# Replacements in a nanobody against a Chromatiaceae GTPase

The target is a GTPase from Chromatiaceae, possibly a single domain of it.

Target sequence: MSERPTLIFVYNADGGLFDRLSDAAHKIVSPATYRCDLCRITHGWFRERGAWTDFIRRLDADCRFLHRDGLRQRFPDLVVRLPAVLRLNGGRPEVCVAAEDLERCGNVEALMQLVETRCLSCHSQ

Starting nanobody, numbered sequentially along the chain: QVQLQESGGGLVQAGGSLRLSCAASERIFNTAALGWFRQGPGKEREFAAAISTIFGSTYYADSVKGRFTISRDNDKNTVYLQMNSLKPDDTAVYYCAASFEFSVNGYGDASEYQYWGQGTQVTVSS

Backbone model:
């Protein structure tokens, strides 16, 4: 008997910059100044985009997606290194997948495993 | 301060076409989800179409699928709803809406949207 958790995937980009990255695939930006591992895994031309969509659709969770300025609007007092996956417990956000964990993810399968083990199991709060 | 403004509504014959526009401020245009809702006479406000700025994907209510197309122009901060093969049942006030969050299961729920335009009337005559 578990209520469906709410998971919030927060991308490390403002909305406008995020759209421009999608349009300007050939635009060169230093890796040190732009890093959004969640963006890389979930939005690129990687063959695994369909697997991610199917995973999200089947997940026993209310999945929500927002970018950096959306996080500031939703939770103005929250300080968290981005990108991150948050879980809401009674409206209070907790980081269940941290930016450091996402840096070590090589692909969509690793990301799906992190979400399932860190955000949805009995090991998550 | 007007953050979303619809235009392009009017009277059109059944079977005709109409394109709605929604001008947005830069901040609102760059939220996570943009959508169109409509409210017909004596009815509740209902979902018509949405676009996720996170995924770039589009979503439609079954009643408009294949006839309506949502799109956007990033240079003009404008969202469009192209409505083809209009029917009298499409008569409604059409509202543009925006949300900080894209919800995979909730994009069709009006309660998920924080910003709303004033609406534009579309009337489809027989």
């Amino acid at each position: 008997m578990s209520e469906r958790p709410t998971l919030i995937f927060v991308y490390n980009a403002d909305g406008g910059l995020f759209d421009r990255l999608s349009d300007a695939a050939h635009k060169i930006v230093s890796p040190a100044t732009y890093r959004c591992d969640l963006c890389r895994i979930t939005h690129g031309w990687f063959r695994e985009r369909g697997a991610w969509t199917d995973f999200i659709r089947r997940l026993d969770a209310d999945c929500r997606f927002l970018h950096r300025d959306g996080l500031r609007q939703r939770f103005p007092d929250l300080v968290v290194r981005l990108p991150a996956v948050l879980r809401l417990n009674g409206g209070r956000p907790e980081v269940c997948v941290a930016a450091e964990d996402l840096e070590r993810c090589g692909n969509v399968e690793a990301l799906m495993q992190l979400v399932e083990t860190r955000c949805l199991s009995c090991h998550s709060q | 301060q007007v953050q979303l403004q619809e235009s392009g509504g009017g009277l059109v014959q059944a079977g005709g076409s109409l394109r709605l526009s929604c001008a947005a401020s830069e901040r609102i245009f760059n939220t996570a989800a943009l959508g169109w809702f409509r409210q017909g006479p004596g009815k509740e406000r209902e979902f018509a179409a949405a676009i996720s700025t996170i995924f770039g994907s589009t979503y439609y209510a079954d009643s408009v699928k294949g006839r309506f197309t949502i799109s956007r122009d990033n240079d003009k901060n404008t969202v469009y709803l192209q409505m083809n093969s209009l029917k009298p049942d499409d008569t409604a006030v059409y509202y543009c809406a925006a949300s900080f969050e894209f919800s995979v299961n909730g994009y069709g729920d009006a309660s998920e949207y924080q910003y709303w335009g004033q609406g534009t009337q579309v009337t489809v005559s027989s």

All structures and outcomes here were computed rather than measured, with each effect judged by comparing predicted interfaces.

## F102K

The F102K mutant ranked far lower than the reference, meaning the best design so far, which at this point was the starting nanobody. In the binder's CDR3, F102 had made a backbone-to-backbone hydrogen bond with target F65 and packed against that residue, which lies in a strand. With lysine there, the complex could not be modelled with confidence. A flexible, charged side chain is plausibly a poor substitute for a ring on this nonpolar surface. The replacement was dropped.

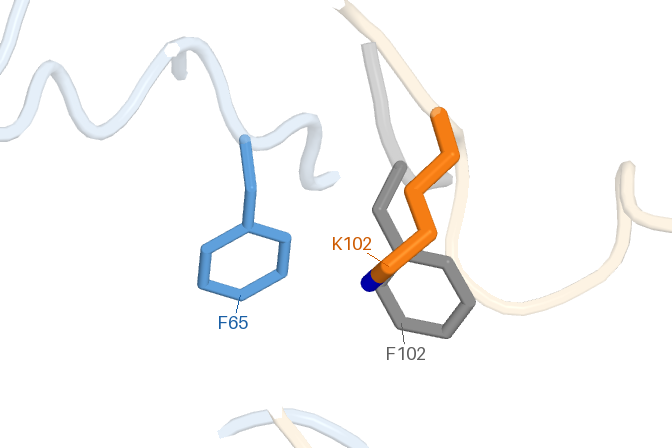
F102K beside target F65, with the old side chain in gray, the new one in orange and target residues in blue. Throughout, dashed lines are the polar contacts of just the one model drawn; the text counts only contacts that most of the models share.

## F100L/E101L

With F100L/E101L, predicted binding became much weaker. In CDR3, F100 had rested on target Q73, while E101 had formed salt bridges with target R64 and R74 and packed on L66. No reliable pose emerged for the mutant. Leucine cannot pair with arginine, so losing the acid is a likely cause, although the ring at position 100 disappeared at the same time. Neither leucine was kept.

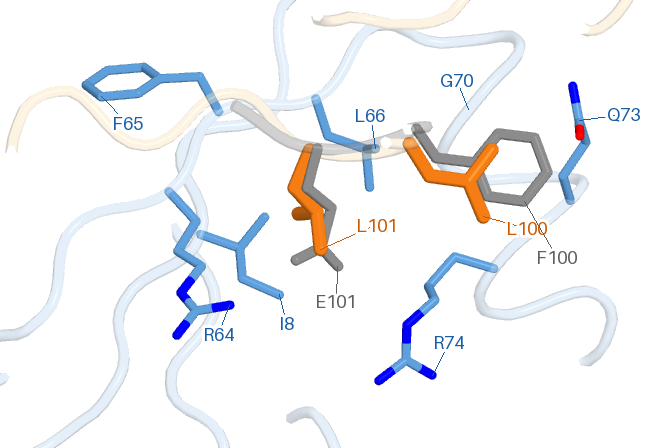
F100L/E101L with target residues including R64, L66, Q73 and R74.

## G106R

G106R left the ranking essentially unchanged. The CDR3 glycine had made no consistent contact with the target. Arginine brought a positive charge close to target R64, and binder F102 lost its packing on target F65. Both changes might have been expected to hurt, yet neither showed in the outcome. The reference retained glycine.

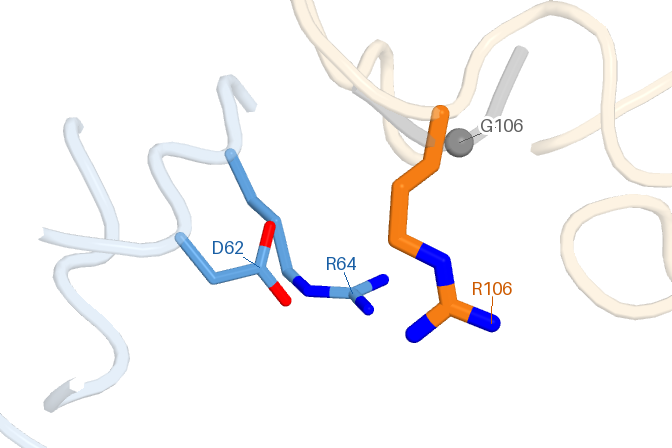
G106R near target D62 and R64.

## F102S

The F102S mutant was predicted to bind far more weakly and was discarded. The reference had a backbone hydrogen bond and packing between this residue and target F65, whereas the mutant had no dependable pose. Serine is small and lysine long, but both are polar and lack the ring. Since G106R had lost the F65 packing without penalty, the phenylalanine may also have served to shape CDR3 and position its backbone against the target strand.

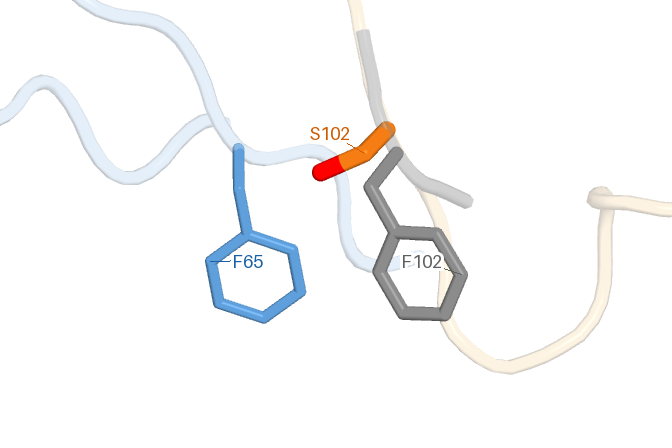
F102S beside target F65.

## F102Y/N105W

F102Y/N105W ranked well below the reference, a large drop. Before these CDR3 replacements, F102 had paired with target F65, and N105 had only grazed target R4 and A61. Afterwards, the binder could not be placed with confidence. Tyrosine preserved the ring but added a hydroxyl, while tryptophan added considerable bulk at the edge of the site. Either could have disturbed the loop, so this mutant did not settle whether tyrosine alone was tolerated. Both were left behind.

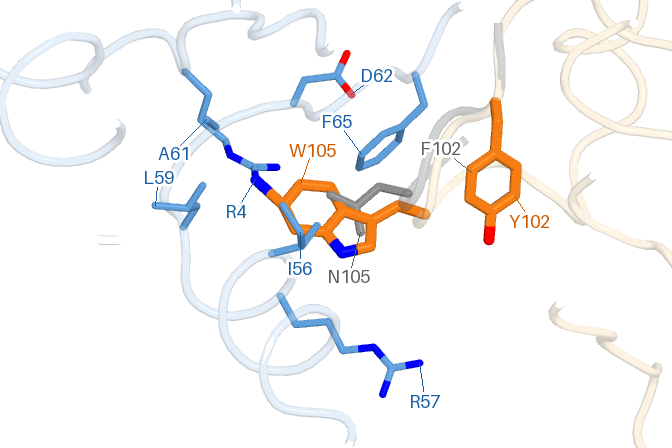
F102Y/N105W with target residues including R4, A61 and F65.

## S103D

Predicted binding fell sharply with S103D. The CDR3 serine had packed against target R64, and an acid might have seemed a natural partner for that arginine, but the mutant yielded no trustworthy pose. The same target strand also carries D62, so repulsion between the two aspartates is one possible explanation. Serine stayed in the reference.

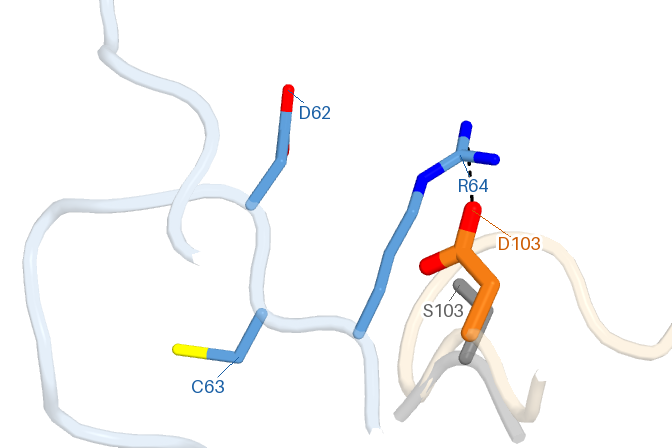
S103D beside target D62, C63 and R64.

## A32Q

The A32Q mutant ranked lower. In CDR1, the alanine had made only marginal contact with target F65 and H67. Glutamine packed on F65, L66 and H67 and formed a hydrogen bond with H67, so the contacts alone did not explain the decline. Fitting a longer, polar side chain against the strand may have cost more in crowding or lost hydration than it returned. A32 was retained.

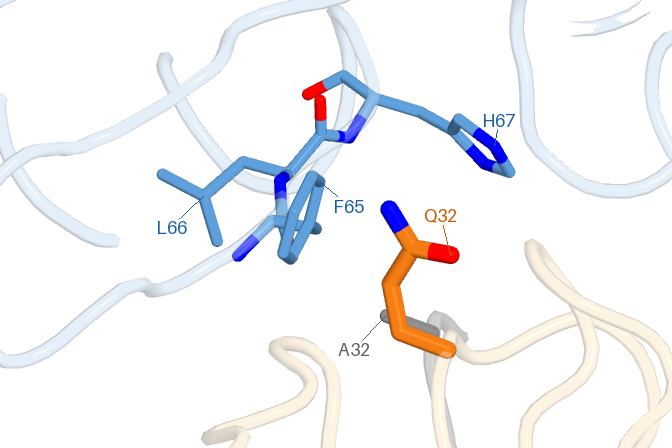
A32Q against target F65, L66 and H67.

## T53N/F55Q

Together, T53N/F55Q weakened predicted binding. In CDR2, binder T53 had lain at the fringe of target F18 and D19, and F55 had packed on target F65. The new N53 made a hydrogen bond involving the backbone with target H67, while Q55 lay against target H43 instead of F65.

Elsewhere, binder N30 exchanged packing on target G15 for a backbone hydrogen bond with G16. Binder T31 gained contact with target D69, and binder N74 with target R20. These gains may not have made up for the lost aromatic packing, though the two replacements could not be judged separately. The pair was set aside.

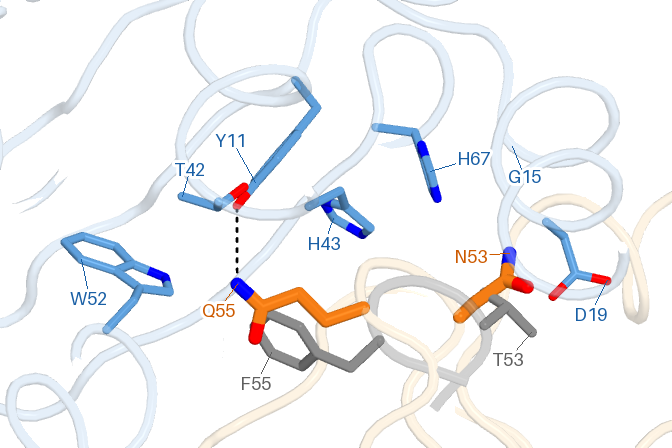
T53N/F55Q with target residues including D19, H43, W52 and H67.

## N30S/Y115W

N30S/Y115W ranked about level with the reference. In CDR1, N30 had packed on target G15 and G16 and made a hydrogen bond involving the backbone with target H67. Serine kept only the G15 contact. In CDR3, tryptophan packed on target Q73, which Y115 had merely brushed. A loss and a gain may have cancelled, or neither may have mattered much. The reference stayed as it was.

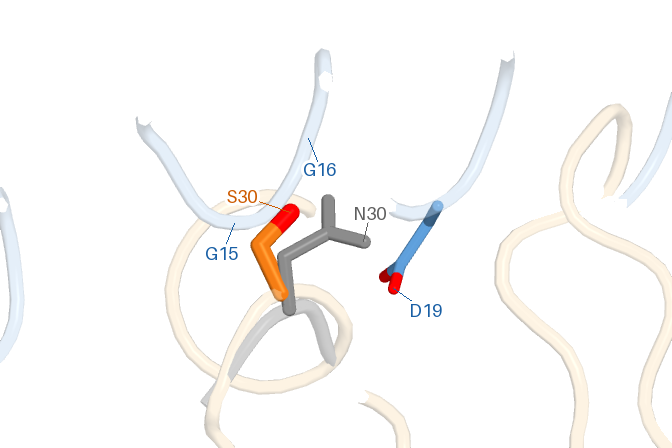
N30S near target G15, G16 and D19.

## R27G/T31I

Predicted binding was much the same with R27G/T31I, both in CDR1. R27 had been in faint contact with target Q73, and glycine made no lasting contact. Isoleucine, like T31 before it, only skimmed target H67. The pose shifted, with binder N30 leaving target G15 and G16 to pack on D69 and hydrogen-bond to Q73. CDR1 therefore seemed able to adopt alternative arrangements at little cost. Neither replacement was carried forward.

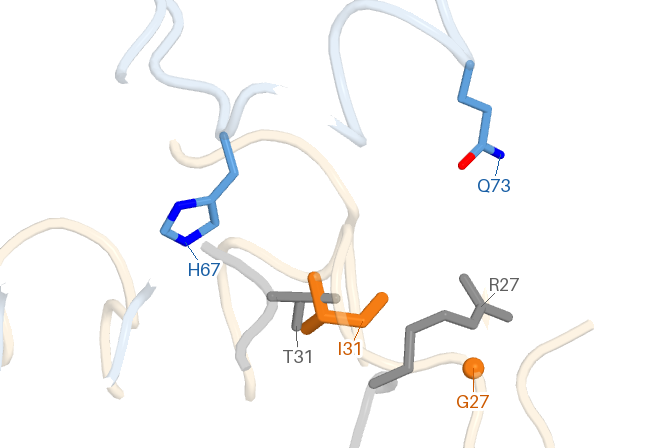
R27G/T31I with target H67 and Q73.

## Y115F

Y115F made no appreciable difference to the ranking. The tyrosine, at the end of CDR3, had only just reached target Q73, and phenylalanine had no persistent contact. Together with the earlier tryptophan mutant, this suggested a peripheral position that accepted different aromatic rings. Tyrosine remained.

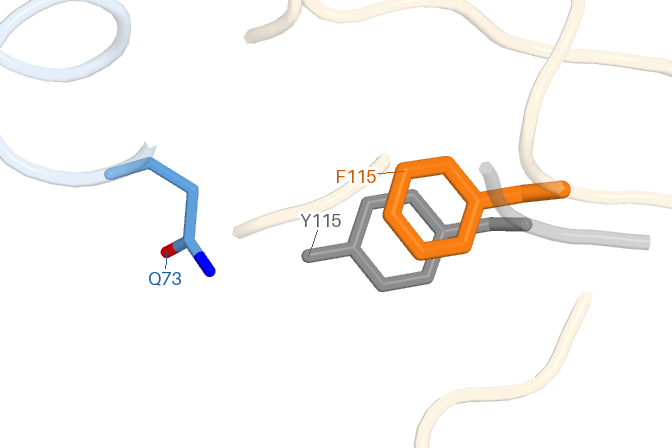
Y115F near target Q73.

## F29D/V104I

The F29D/V104I mutant was predicted to bind more tightly and became the reference. In CDR1, F29 had had no regular target contact. Aspartate packed on target G15 and G16 and formed a backbone-to-backbone hydrogen bond with G15, despite lying near the like charge of target D14. Binder N30 moved from those glycines onto target D69.

In CDR3, V104 had packed on target I56 and F65 and shared a backbone hydrogen bond with C63. That bond was no longer seen, but isoleucine packed on target T53, I56 and R57, its extra carbon apparently extending its reach along that helix. The gain could have come from either loop or from both.

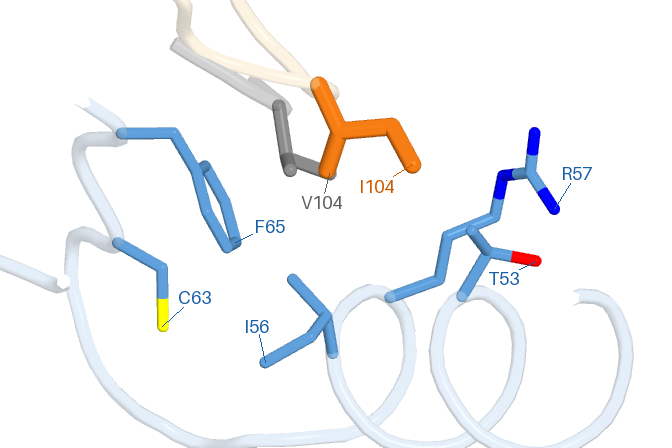
V104I with target T53, I56, R57, C63 and F65.

## T31S/T53N

Against the new reference, T31S/T53N ranked lower and was not adopted. In CDR1, threonine and serine at position 31 both made only slight contact with target H67. In CDR2, binder T53 had by now formed a hydrogen bond with H67, whereas asparagine lost it and just grazed target F18 and D19.

Binder N30 gained a hydrogen bond involving the backbone with H67 but left target D69. Binder F100 lost contact with target G70, and packing on target R64 passed from binder S103 to E101. Both mutants containing T53N had now ranked lower, which hinted that threonine suited the position, but each had carried another replacement.

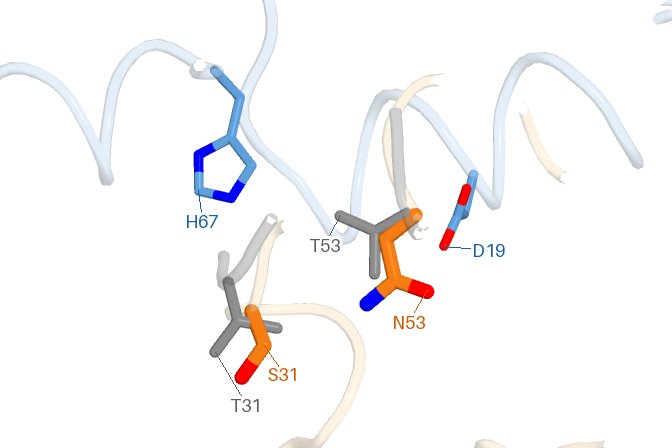
T31S/T53N with target D19 and H67.

## I54R/E101N

I54R/E101N was predicted to bind much more weakly. In CDR2, I54 had packed among target Y11, F65, L66 and H67, with a hydrogen bond involving the backbone to H43. In CDR3, E101 had bridged target R64 and R74 and packed on L66. The mutant gave no credible pose. It introduced a long, charged side chain at a largely nonpolar patch and removed the acid between the arginines, and either might have been enough to explain the drop. Both replacements were rejected.

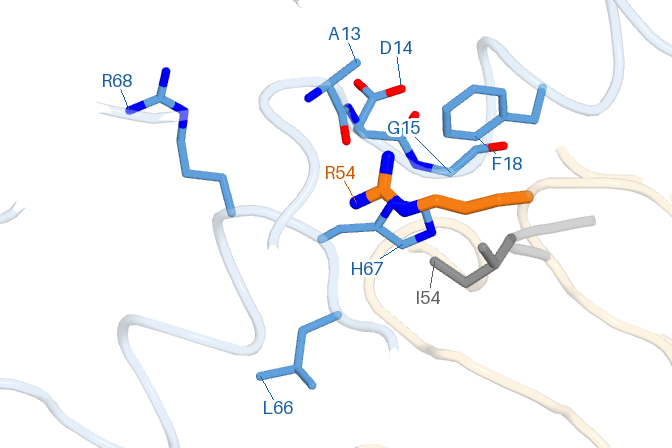
I54R, laid onto the earlier design's pose, with target residues including F18, L66 and H67.

## F100Y/G106R

The ranking rose with F100Y/G106R, and both CDR3 replacements entered the reference. Tyrosine packed on target G70 and Q73, as phenylalanine had. R106 again put a positive charge near target R64 where glycine had made no steady contact, and binder S103 lost its packing on R64.

These contacts offered no clear reason for the gain. G106R alone had been neutral, which pointed tentatively to the tyrosine, whose hydroxyl might suit the polar helix surface. However, that test had used an earlier reference, so the credit remained uncertain.

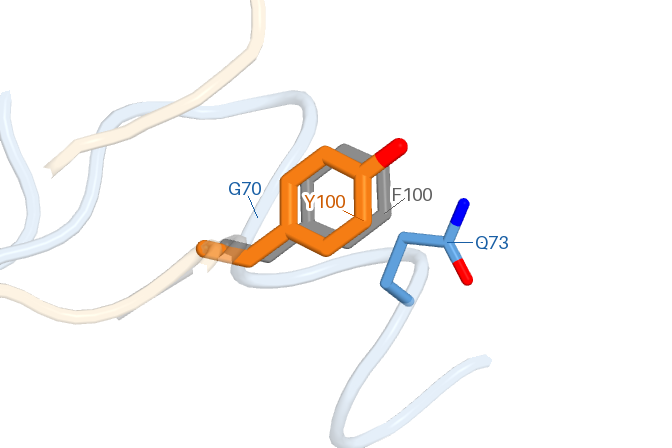
F100Y against target G70 and Q73.

## S103N

S103N tightened predicted binding and was kept. In the reference, this CDR3 serine had only lightly touched target D62, C63 and R64. Asparagine formed a hydrogen bond with D62, while neighbouring binder I104 lost packing on target I56 and F65.

The comparison with S103D was instructive, although the references differed. Asparagine and aspartate are nearly the same size, but the neutral amide can donate a hydrogen bond to a carboxylate that would repel another acid. That difference plausibly explained their opposite outcomes.

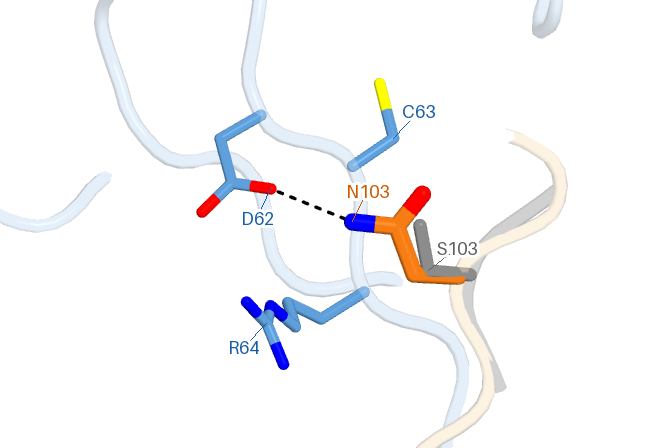
S103N beside target D62, C63 and R64.

## The final design

The best design overall carried F29D/F100Y/S103N/V104I/G106R. It ranked far higher than the starting nanobody, and its interface was predicted with confidence.

Final sequence: QVQLQESGGGLVQAGGSLRLSCAASERIDNTAALGWFRQGPGKEREFAAAISTIFGSTYYADSVKGRFTISRDNDKNTVYLQMNSLKPDDTAVYYCAASYEFNINRYGDASEYQYWGQGTQVTVSS

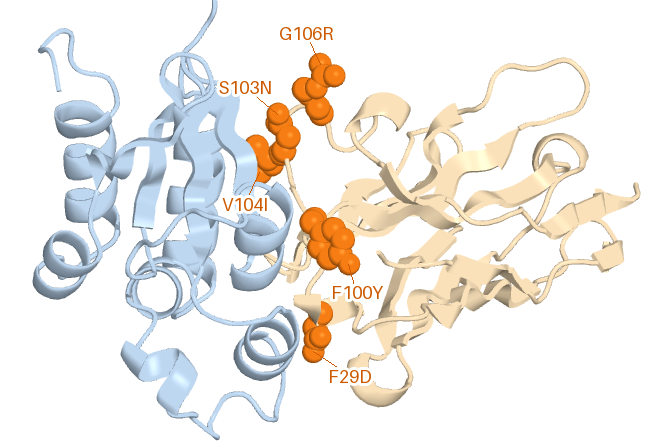
The whole final complex, with the target in pale blue, the binder in pale orange and the side chains that differ from the start as orange spheres.

## What this target wants from a binder

The predictions favored a CDR3 laid against the target strand from D62 to H67. They favored phenylalanine at binder position 102, with its backbone bonded to target F65, and a neutral amide at 103 facing target D62. Glutamate at 101 paired with target R64 and R74, supported by binder E112 at R64. Both mutants lacking E101 ranked far lower, though each had a second replacement.

The best design placed an aromatic ring at binder position 100 on target G70 and Q73, and a branched hydrophobic residue at 104 on target T53 and R57. Its CDR2 kept nonpolar I54 and F55 around target F65, and a threonine at 53 bonded to target H67. At the edge, binder D29 lay on target G15 and G16, while binder R27 and framework R72 paired with target D14 and D19, respectively. Binder positions 27, 30, 106 and 115 appeared comparatively tolerant.

The predictions disfavored lysine or serine at binder position 102, aspartate at 103 and glutamine at 32. With less certainty, they also argued against removing the charge at 101 or making 54 or 55 polar. Added contacts did not always raise the ranking, and nearby like charges did not always lower it.